# Fitting an antibody Fv to ribosomal protein L22

A surface that mixes oily side chains with charged ones poses two problems at once: a binder must cover the nonpolar groups while compensating every polar group it pulls out of water. The site on 50S ribosomal protein L22 was such a surface, with leucines and aromatic rings lying among lysines and asparagines on helices and a connecting loop.

Target sequence: MQNNFIFKNIPISYRKMYLYSKILSNKPILYFYKLYFSKKINFYLLKICNTIINICNSTNIFIKNFFIGKGKIIKKINFRAKGRINFIVKKFCNVKINILYG

Starting Fv: VH: EVQLVESGGGLVQPGGSLKLSCAASGFTFSKYNMNWVRQAPGKGLEWVARIENKALGYDTYYADSVKDRFTISRDDSKNTAYLQMNNLKTEDTAVYYCARYTPGYKKDYDYWGQGTLVTVSS VL: QTVVTQEPSLTVSPGGTVTLTCGSSTGAIGDDHYVNWVQQKPGQAPRGLIGSNDDRLSGTPARFSGSLLGGKAALTLSGVQPEDEAEYYCLLDPPTYAVFGGGTKLTVL

Predicted starting complex, target first:
Amino acid sequence: MQNNFIFKNIPISYRKMYLYSKILSNKPILYFYKLYFSKKINFYLLKICNTIINICNSTNIFIKNFFIGKGKIIKKINFRAKGRINFIVKKFCNVKINILYG
Amino acid sequence: EVQLVESGGGLVQPGGSLKLSCAASGFTFSKYNMNWVRQAPGKGLEWVARIENKALGYDTYYADSVKDRFTISRDDSKNTAYLQMNNLKTEDTAVYYCARYTPGYKKDYDYWGQGTLVTVSS
Amino acid sequence: QTVVTQEPSLTVSPGGTVTLTCGSSTGAIGDDHYVNWVQQKPGQAPRGLIGSNDDRLSGTPARFSGSLLGGKAALTLSGVQPEDEAEYYCLLDPPTYAVFGGGTKLTVL
């Protein structure tokens, strides 16, 4: 069986998550639990995996495709000395996962 | 409550063999990775070996000092991890602890046993 | 081969604040490293204290906190108690092995 899952606005930049996506395609879902990426990256990847396992009620799941898209951008105004203003920019990504399960 | 109880320590001559056991209770053993850590008399802690859980394929990892002489294993039906020690040397004399390891993003060494003493001497 | 370095000993008065550090020979310790702190009191088995750099493990008092500071891992004790006298090990957990530091002996006067 095939199915698609979409996870929107993960608080990790598109660029950072895109690098990992190349490693994560064509892997069993449980492979993700061996990862030594940063704690933040691992936390969100395993949260995604747990959601998929719970919905499918199975751990026998194969990640066929792992797609990353640009998510929302939040600009936060930061007041500086001498009346200057700058922005703190927080970038998100969207994740689309195509699975095979049986 | 979580408990880890090591056993199988004792006196053995150089070149001998010994098998340690770590009996676990109070948690779902099959979901956790297990480690052996040793402490020579008056010395610090030294990591020895790790075995991953069933879901991760029971992969094993060893410190260079024990590679090819020690074998970590587990029996999930008995909630027990093992350390088979072959070709023992005097420098293997230590208290051997087992420690529970949370796989995934946590990677915590959260619960420890009380240890079992291995003495390698003539 | 990775060497993990800790202060050999530190002294603190009861109620004081002390910070133990943990450095790696292979470079700065960052948020992609997995650092555990392990407490061992004299004559006792080791006890997990801090996991995942900053997570207090079960039974760890709130006066203990883990952090990453200046490319090192740090264990800070605020409001030190006499029962905190122990040896504290930093454990760095790379993918295929784990490495303990030499331990810091904390004396509480």

HC and LC denote the binder's heavy and light chains, each numbered sequentially. Every variant made one replacement in the parent, the best design up to that point, and was compared with it. All structures and binding effects came from computation, and none was measured.

## HC L56W

This replacement put a bulky indole in place of a CDR-H2 leucine, whose contacts were unknown because the starting design could not be placed reliably on the target. Predicted affinity fell. The variant's placement was also uncertain, leaving no structural explanation.

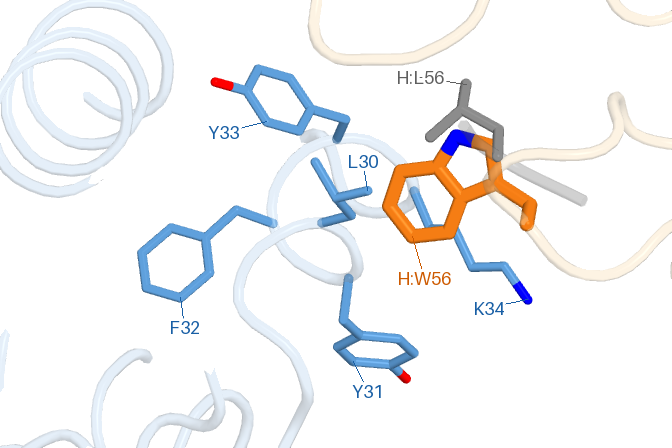
HC L56W, with the old side chain in gray, the new one in orange, and target residues L30 through K34 in blue. The close-ups each come from a single predicted structure, whose polar contacts are dashed; only those that persist from model to model count as bonds in the text.

## HC Y101G

HC Y101 in CDR-H3, likewise without assignable contacts, was reduced to glycine. The calculation disfavored the change. No dependable binding geometry emerged, although losing an aromatic ring and loosening the loop were both plausible costs.

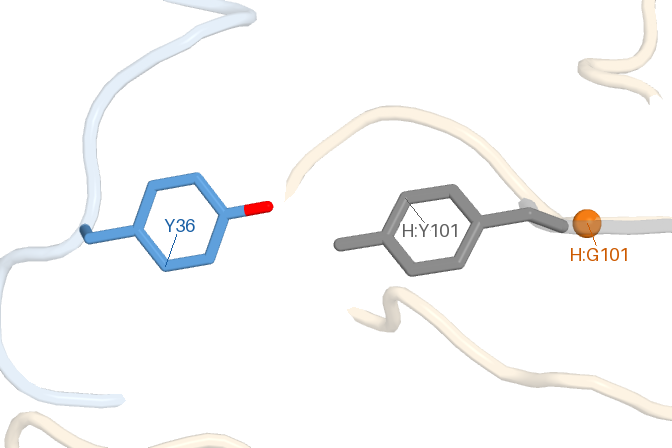
HC Y101G, shown with target Y36.

## HC A55K

A long, positively charged side chain replaced the methyl group of HC A55, a CDR-H2 residue with no established partners. Predicted affinity rose sharply, and the variant became the parent.

The complex could now be modelled with some confidence, and HC K55 lay against target L30 and Y33. Lysine carries four methylene groups beneath its charge, and these probably reached a nonpolar patch on the helix that alanine was too short to cover.

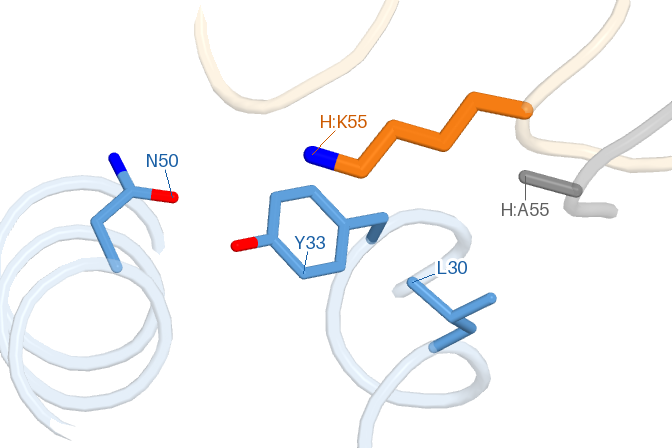
HC A55K, shown with target L30, Y33 and N50.

## LC Y34F

Phenylalanine removed only the hydroxyl of LC Y34 in CDR-L1. The tyrosine had rested against target Y36 and K39 while hydrogen bonding to target N42 and the backbone of F37 and K39. The replacement was predicted to impair binding.

The ring kept its packing, but those hydrogen bonds disappeared, as did one between LC D93 and target Y36. The hydroxyl therefore seemed to fasten the target loop in a way that a bare ring could not.

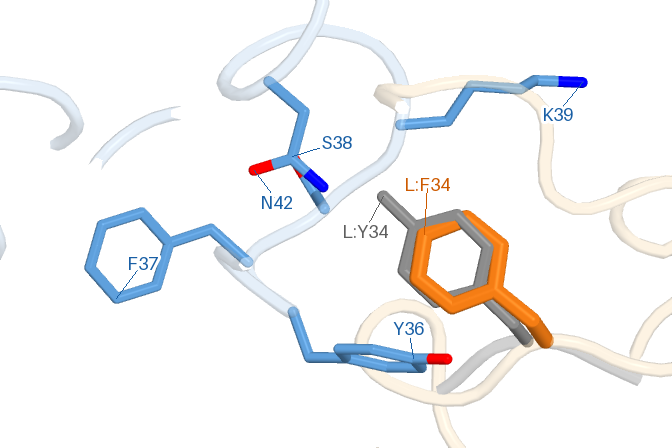
LC Y34F, shown with target Y36 through K39 and N42.

## LC D55Y

In CDR-L2, LC D55 formed a salt bridge with target K39. Exchanging it for tyrosine was expected to hurt. The new ring only grazed the lysine, and both LC Y34 and LC S52 lost their hydrogen bonds to that residue. The carboxylate had probably supplied a countercharge and also held K39 in position for its other partners.

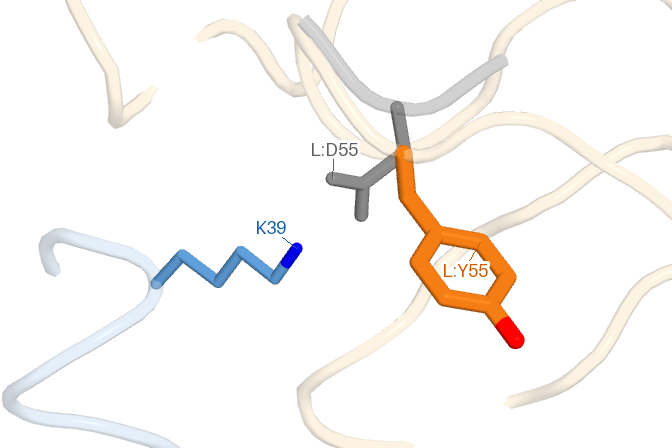
LC D55Y, shown with target K39.

## LC D54P

Proline replaced the neighboring LC D54, which made a second salt bridge to target K39. Predicted affinity fell.

The proline had no lasting contact with the target. The lysine acquired hydrogen bonds to the backbones of LC D31 and H33 but lost those to LC Y34 and S52, while HC Y105 came away from target N42. The new bonds apparently did not repay the losses, although the missing charge could not be separated from proline's constraint on the loop.

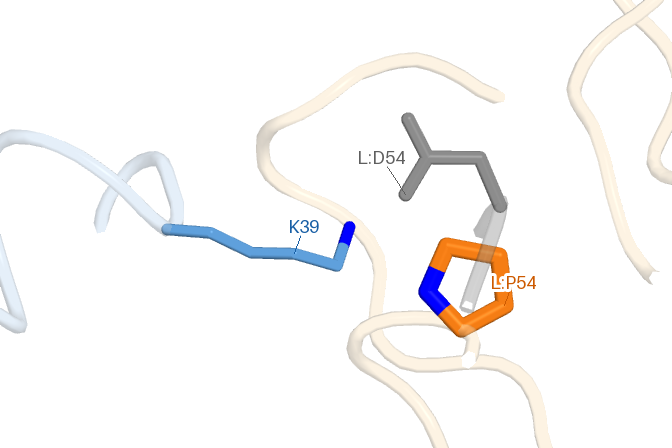
LC D54P, shown with target K39.

## LC D55Q

Here the aspartate at LC 55, paired with target K39, gave way to glutamine, which is polar but neutral. The calculation strongly disfavored this variant, and it could no longer be positioned reliably. Together with LC D55Y, the result suggested a need for negative charge at this position. The contacts did not reveal why glutamine carried so large a penalty.

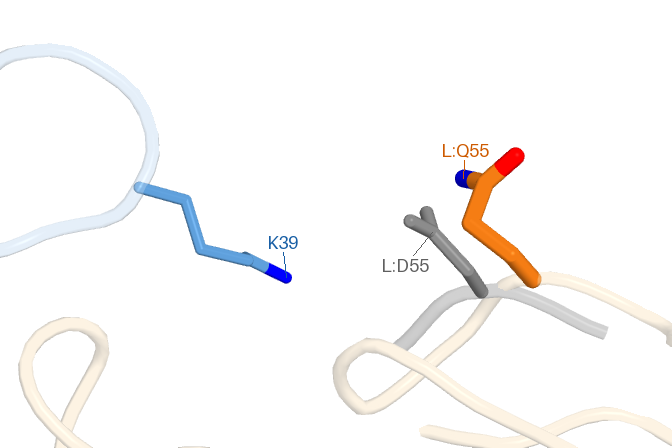
LC D55Q, shown with target K39.

## HC N33Y

Tyrosine replaced HC N33 in CDR-H1, a residue that made no consistent contact with the target. The change was predicted to improve binding and was carried forward.

The new ring merely brushed the target's own Y33. Elsewhere, HC L56 settled against target L30, and HC Y101 lost a hydrogen bond to target Y36. The benefit may have been indirect, with the larger side chain supporting CDR-H2 against the helix, but the contacts left this uncertain.

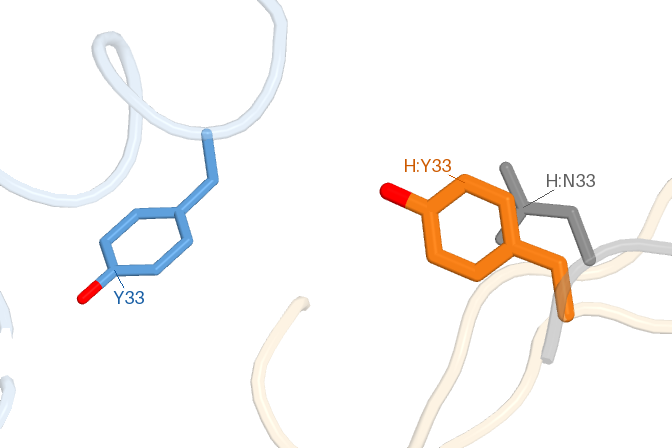
HC N33Y, shown with target Y33.

## HC K55A

This variant returned HC 55 to alanine. In the current parent, the lysine lay against target L30 and Y33 and also hydrogen bonded to target Y33 and N50. Predicted affinity fell steeply.

Alanine retained only a glancing contact with L30. LC D93 no longer packed against target Y36, although HC Y101 regained its hydrogen bond there. The result mirrored HC A55K and supported the inference that lysine's reach mattered, even with tyrosine at HC 33.

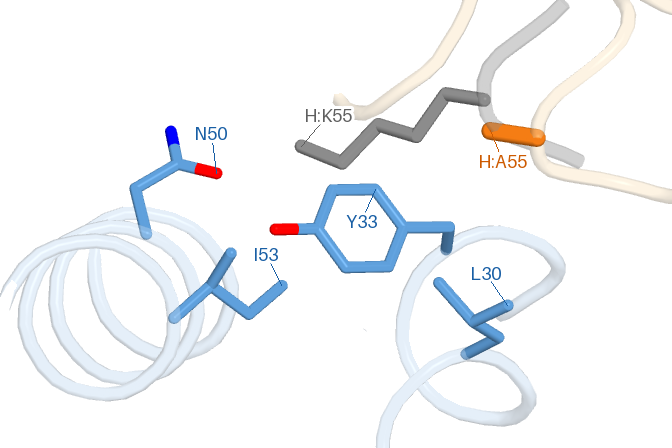
HC K55A, shown with target L30, Y33, N50 and I53.

## LC P94I

LC P94 in CDR-L3, which made only marginal contact with target Y36, became isoleucine. The calculation favored the replacement, making this variant the new parent.

The backbone of LC I94 formed a hydrogen bond to target Y36. Proline lacks an amide hydrogen and restricts main-chain geometry, so the gain may have owed more to freeing the backbone than to the isoleucine side chain itself.

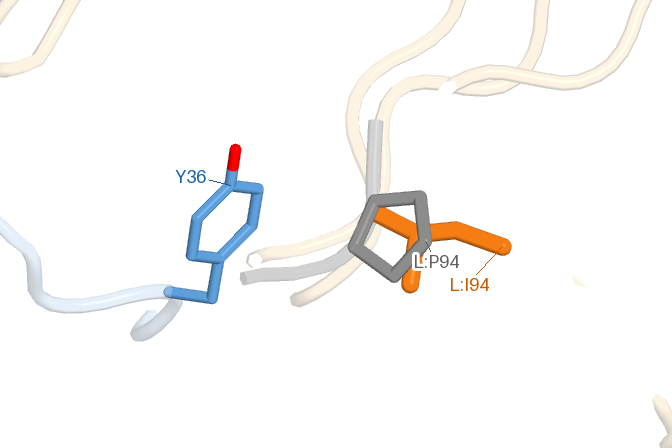
LC P94I, shown with target Y36.

## HC Y105L

Leucine took the place of HC Y105, a CDR-H3 residue that leaned on target N42 and F43. It was predicted to impair binding severely.

The leucine kept both contacts and added target L46, and LC D32 came against target F37. However, the backbone hydrogen bond from LC I94 to target Y36 was lost. A flat aromatic ring may have fitted this helix better than a branched chain, though the contacts did not fully explain the size of the effect.

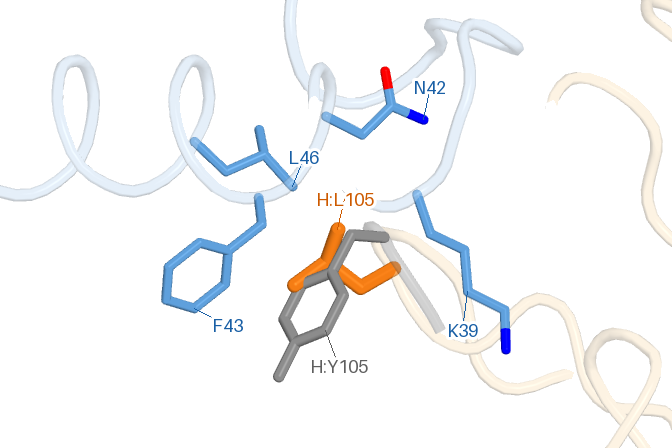
HC Y105L, shown with target K39, N42, F43 and L46.

## LC S52D

Another aspartate entered CDR-L2 in place of LC S52, which touched target K39 and hydrogen bonded to it through the serine backbone. Predicted affinity fell markedly.

LC D52 stayed against K39 and formed a salt bridge with it, but the bridge from LC D55 disappeared. So did the hydrogen bond from LC Y34 to the K39 backbone and the contact between LC D31 and target S38. The added acid seemed to compete for a lysine that was already well coordinated.

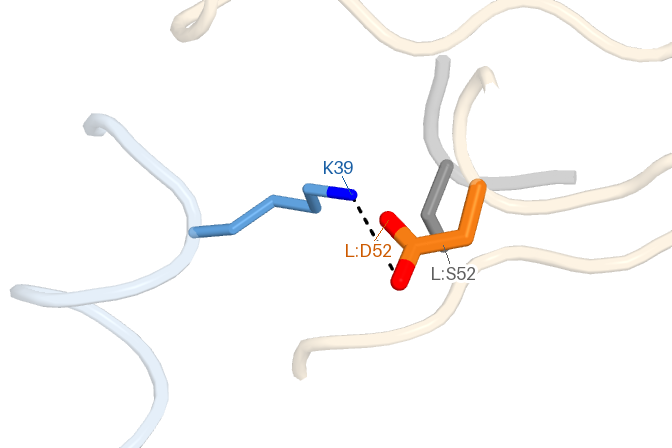
LC S52D, shown with target K39.

## HC K107V

HC K107 in CDR-H3 hydrogen bonded to the backbone of target L35 and lay along target Y36. Shortening it to valine was expected to hurt greatly. The variant had no trustworthy placement from which to read new contacts. A short, branched side chain with no donor presumably could neither span the ring nor reach the backbone.

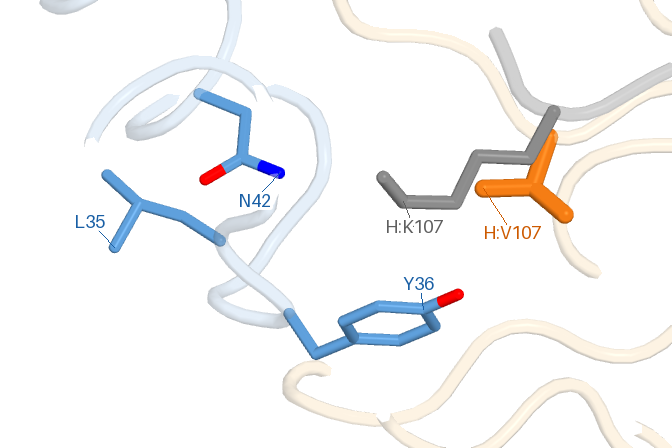
HC K107V, shown with target L35, Y36 and N42.

## LC D93E

Glutamate added one methylene group to LC D93, a CDR-L3 residue that both packed against target Y36 and hydrogen bonded to it. The calculation disfavored the longer acid.

LC E93 scarcely met the tyrosine, and the neighboring LC I94 lost its backbone hydrogen bond to it. Since the charge was unchanged, the likely cause was a carboxylate held at an unsuitable distance or angle.

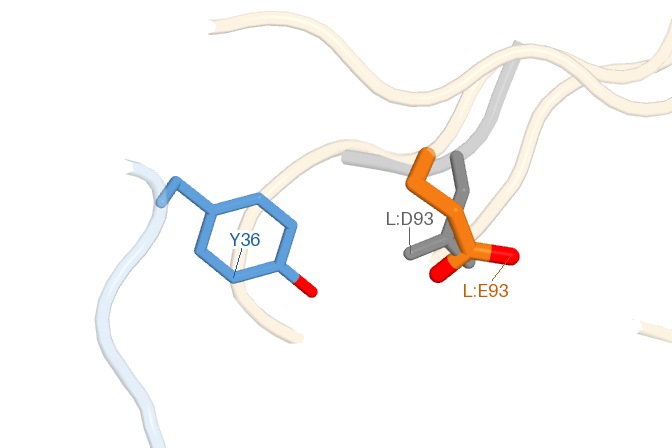
LC D93E, shown with target Y36.

## LC Y34Q

Glutamine replaced LC Y34, which packed against target Y36 and K39 and hydrogen bonded to target N42 and the loop backbone. A large fall in predicted affinity followed.

LC Q34 kept a hydrogen bond to the backbone of target F37 and made a main-chain pairing with target Y36, but the ring's packing was gone. The heavy chain's contacts also shifted. HC R50, Y105 and K106 gained interactions with target Y36, N42 and K39, respectively, while HC K55, L56 and K107 lost theirs with target L30, K34 and L35. Read alongside LC Y34F, this suggested that the position needed both a rigid ring and a polar tip.

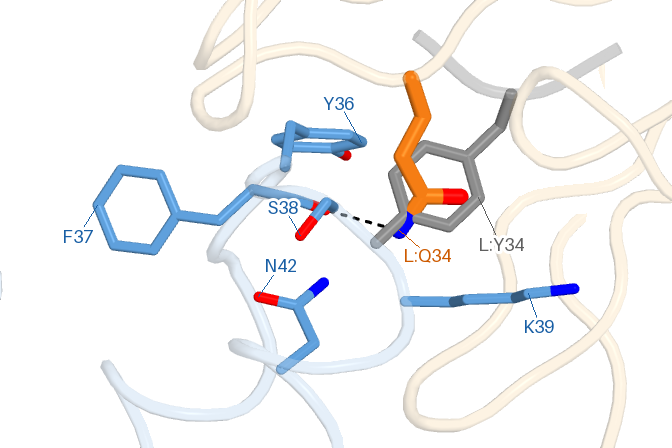
LC Y34Q, shown with target Y36 through K39 and N42.

## The design with HC N33Y, HC A55K and LC P94I

The best design carried these three replacements. Its predicted affinity was far above that of the start, and its interface was modelled with moderate confidence.

Final Fv: VH: EVQLVESGGGLVQPGGSLKLSCAASGFTFSKYYMNWVRQAPGKGLEWVARIENKKLGYDTYYADSVKDRFTISRDDSKNTAYLQMNNLKTEDTAVYYCARYTPGYKKDYDYWGQGTLVTVSS VL: QTVVTQEPSLTVSPGGTVTLTCGSSTGAIGDDHYVNWVQQKPGQAPRGLIGSNDDRLSGTPARFSGSLLGGKAALTLSGVQPEDEAEYYCLLDIPTYAVFGGGTKLTVL

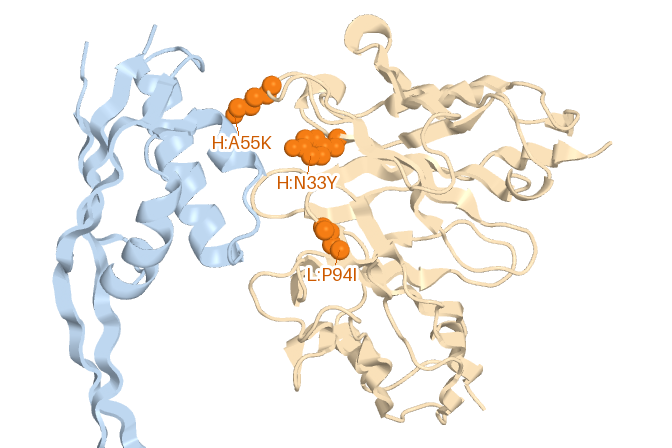
The whole final complex, with the target in pale blue, the binder in pale orange, and side chains that differ from the start as orange spheres.

## What the site asked of a binder

Around target K39, the predictions favored aspartates at LC 54 and 55, a small neutral serine at LC 52, and a tyrosine at LC 34 to grip the adjoining loop. Around target Y36, they favored a short acid at LC 93, isoleucine over proline at LC 94, and a long hydrogen bond donor at HC 107. Tyrosine was also preferred to glycine at HC 101, where it hydrogen bonded to Y36 in the final model.

On the flanking helices, the calculation preferred an aromatic ring at HC 105 against target N42 and F43, and lysine at HC 55 across target L30 and Y33, with tyrosine nearby at HC 33. Leucine was favored over tryptophan at HC 56. HC E52 and D59 formed modelled salt bridges with target K34, although no variant tested them.

The predictions argued against removing the acids around target K39, crowding them with another, or shortening the lysines at HC 55 and 107. Even conservative replacements were disfavored where they deleted a bonded hydroxyl or lengthened a well-placed acid, and a new contact was no assurance of higher predicted affinity when established ones were lost with it.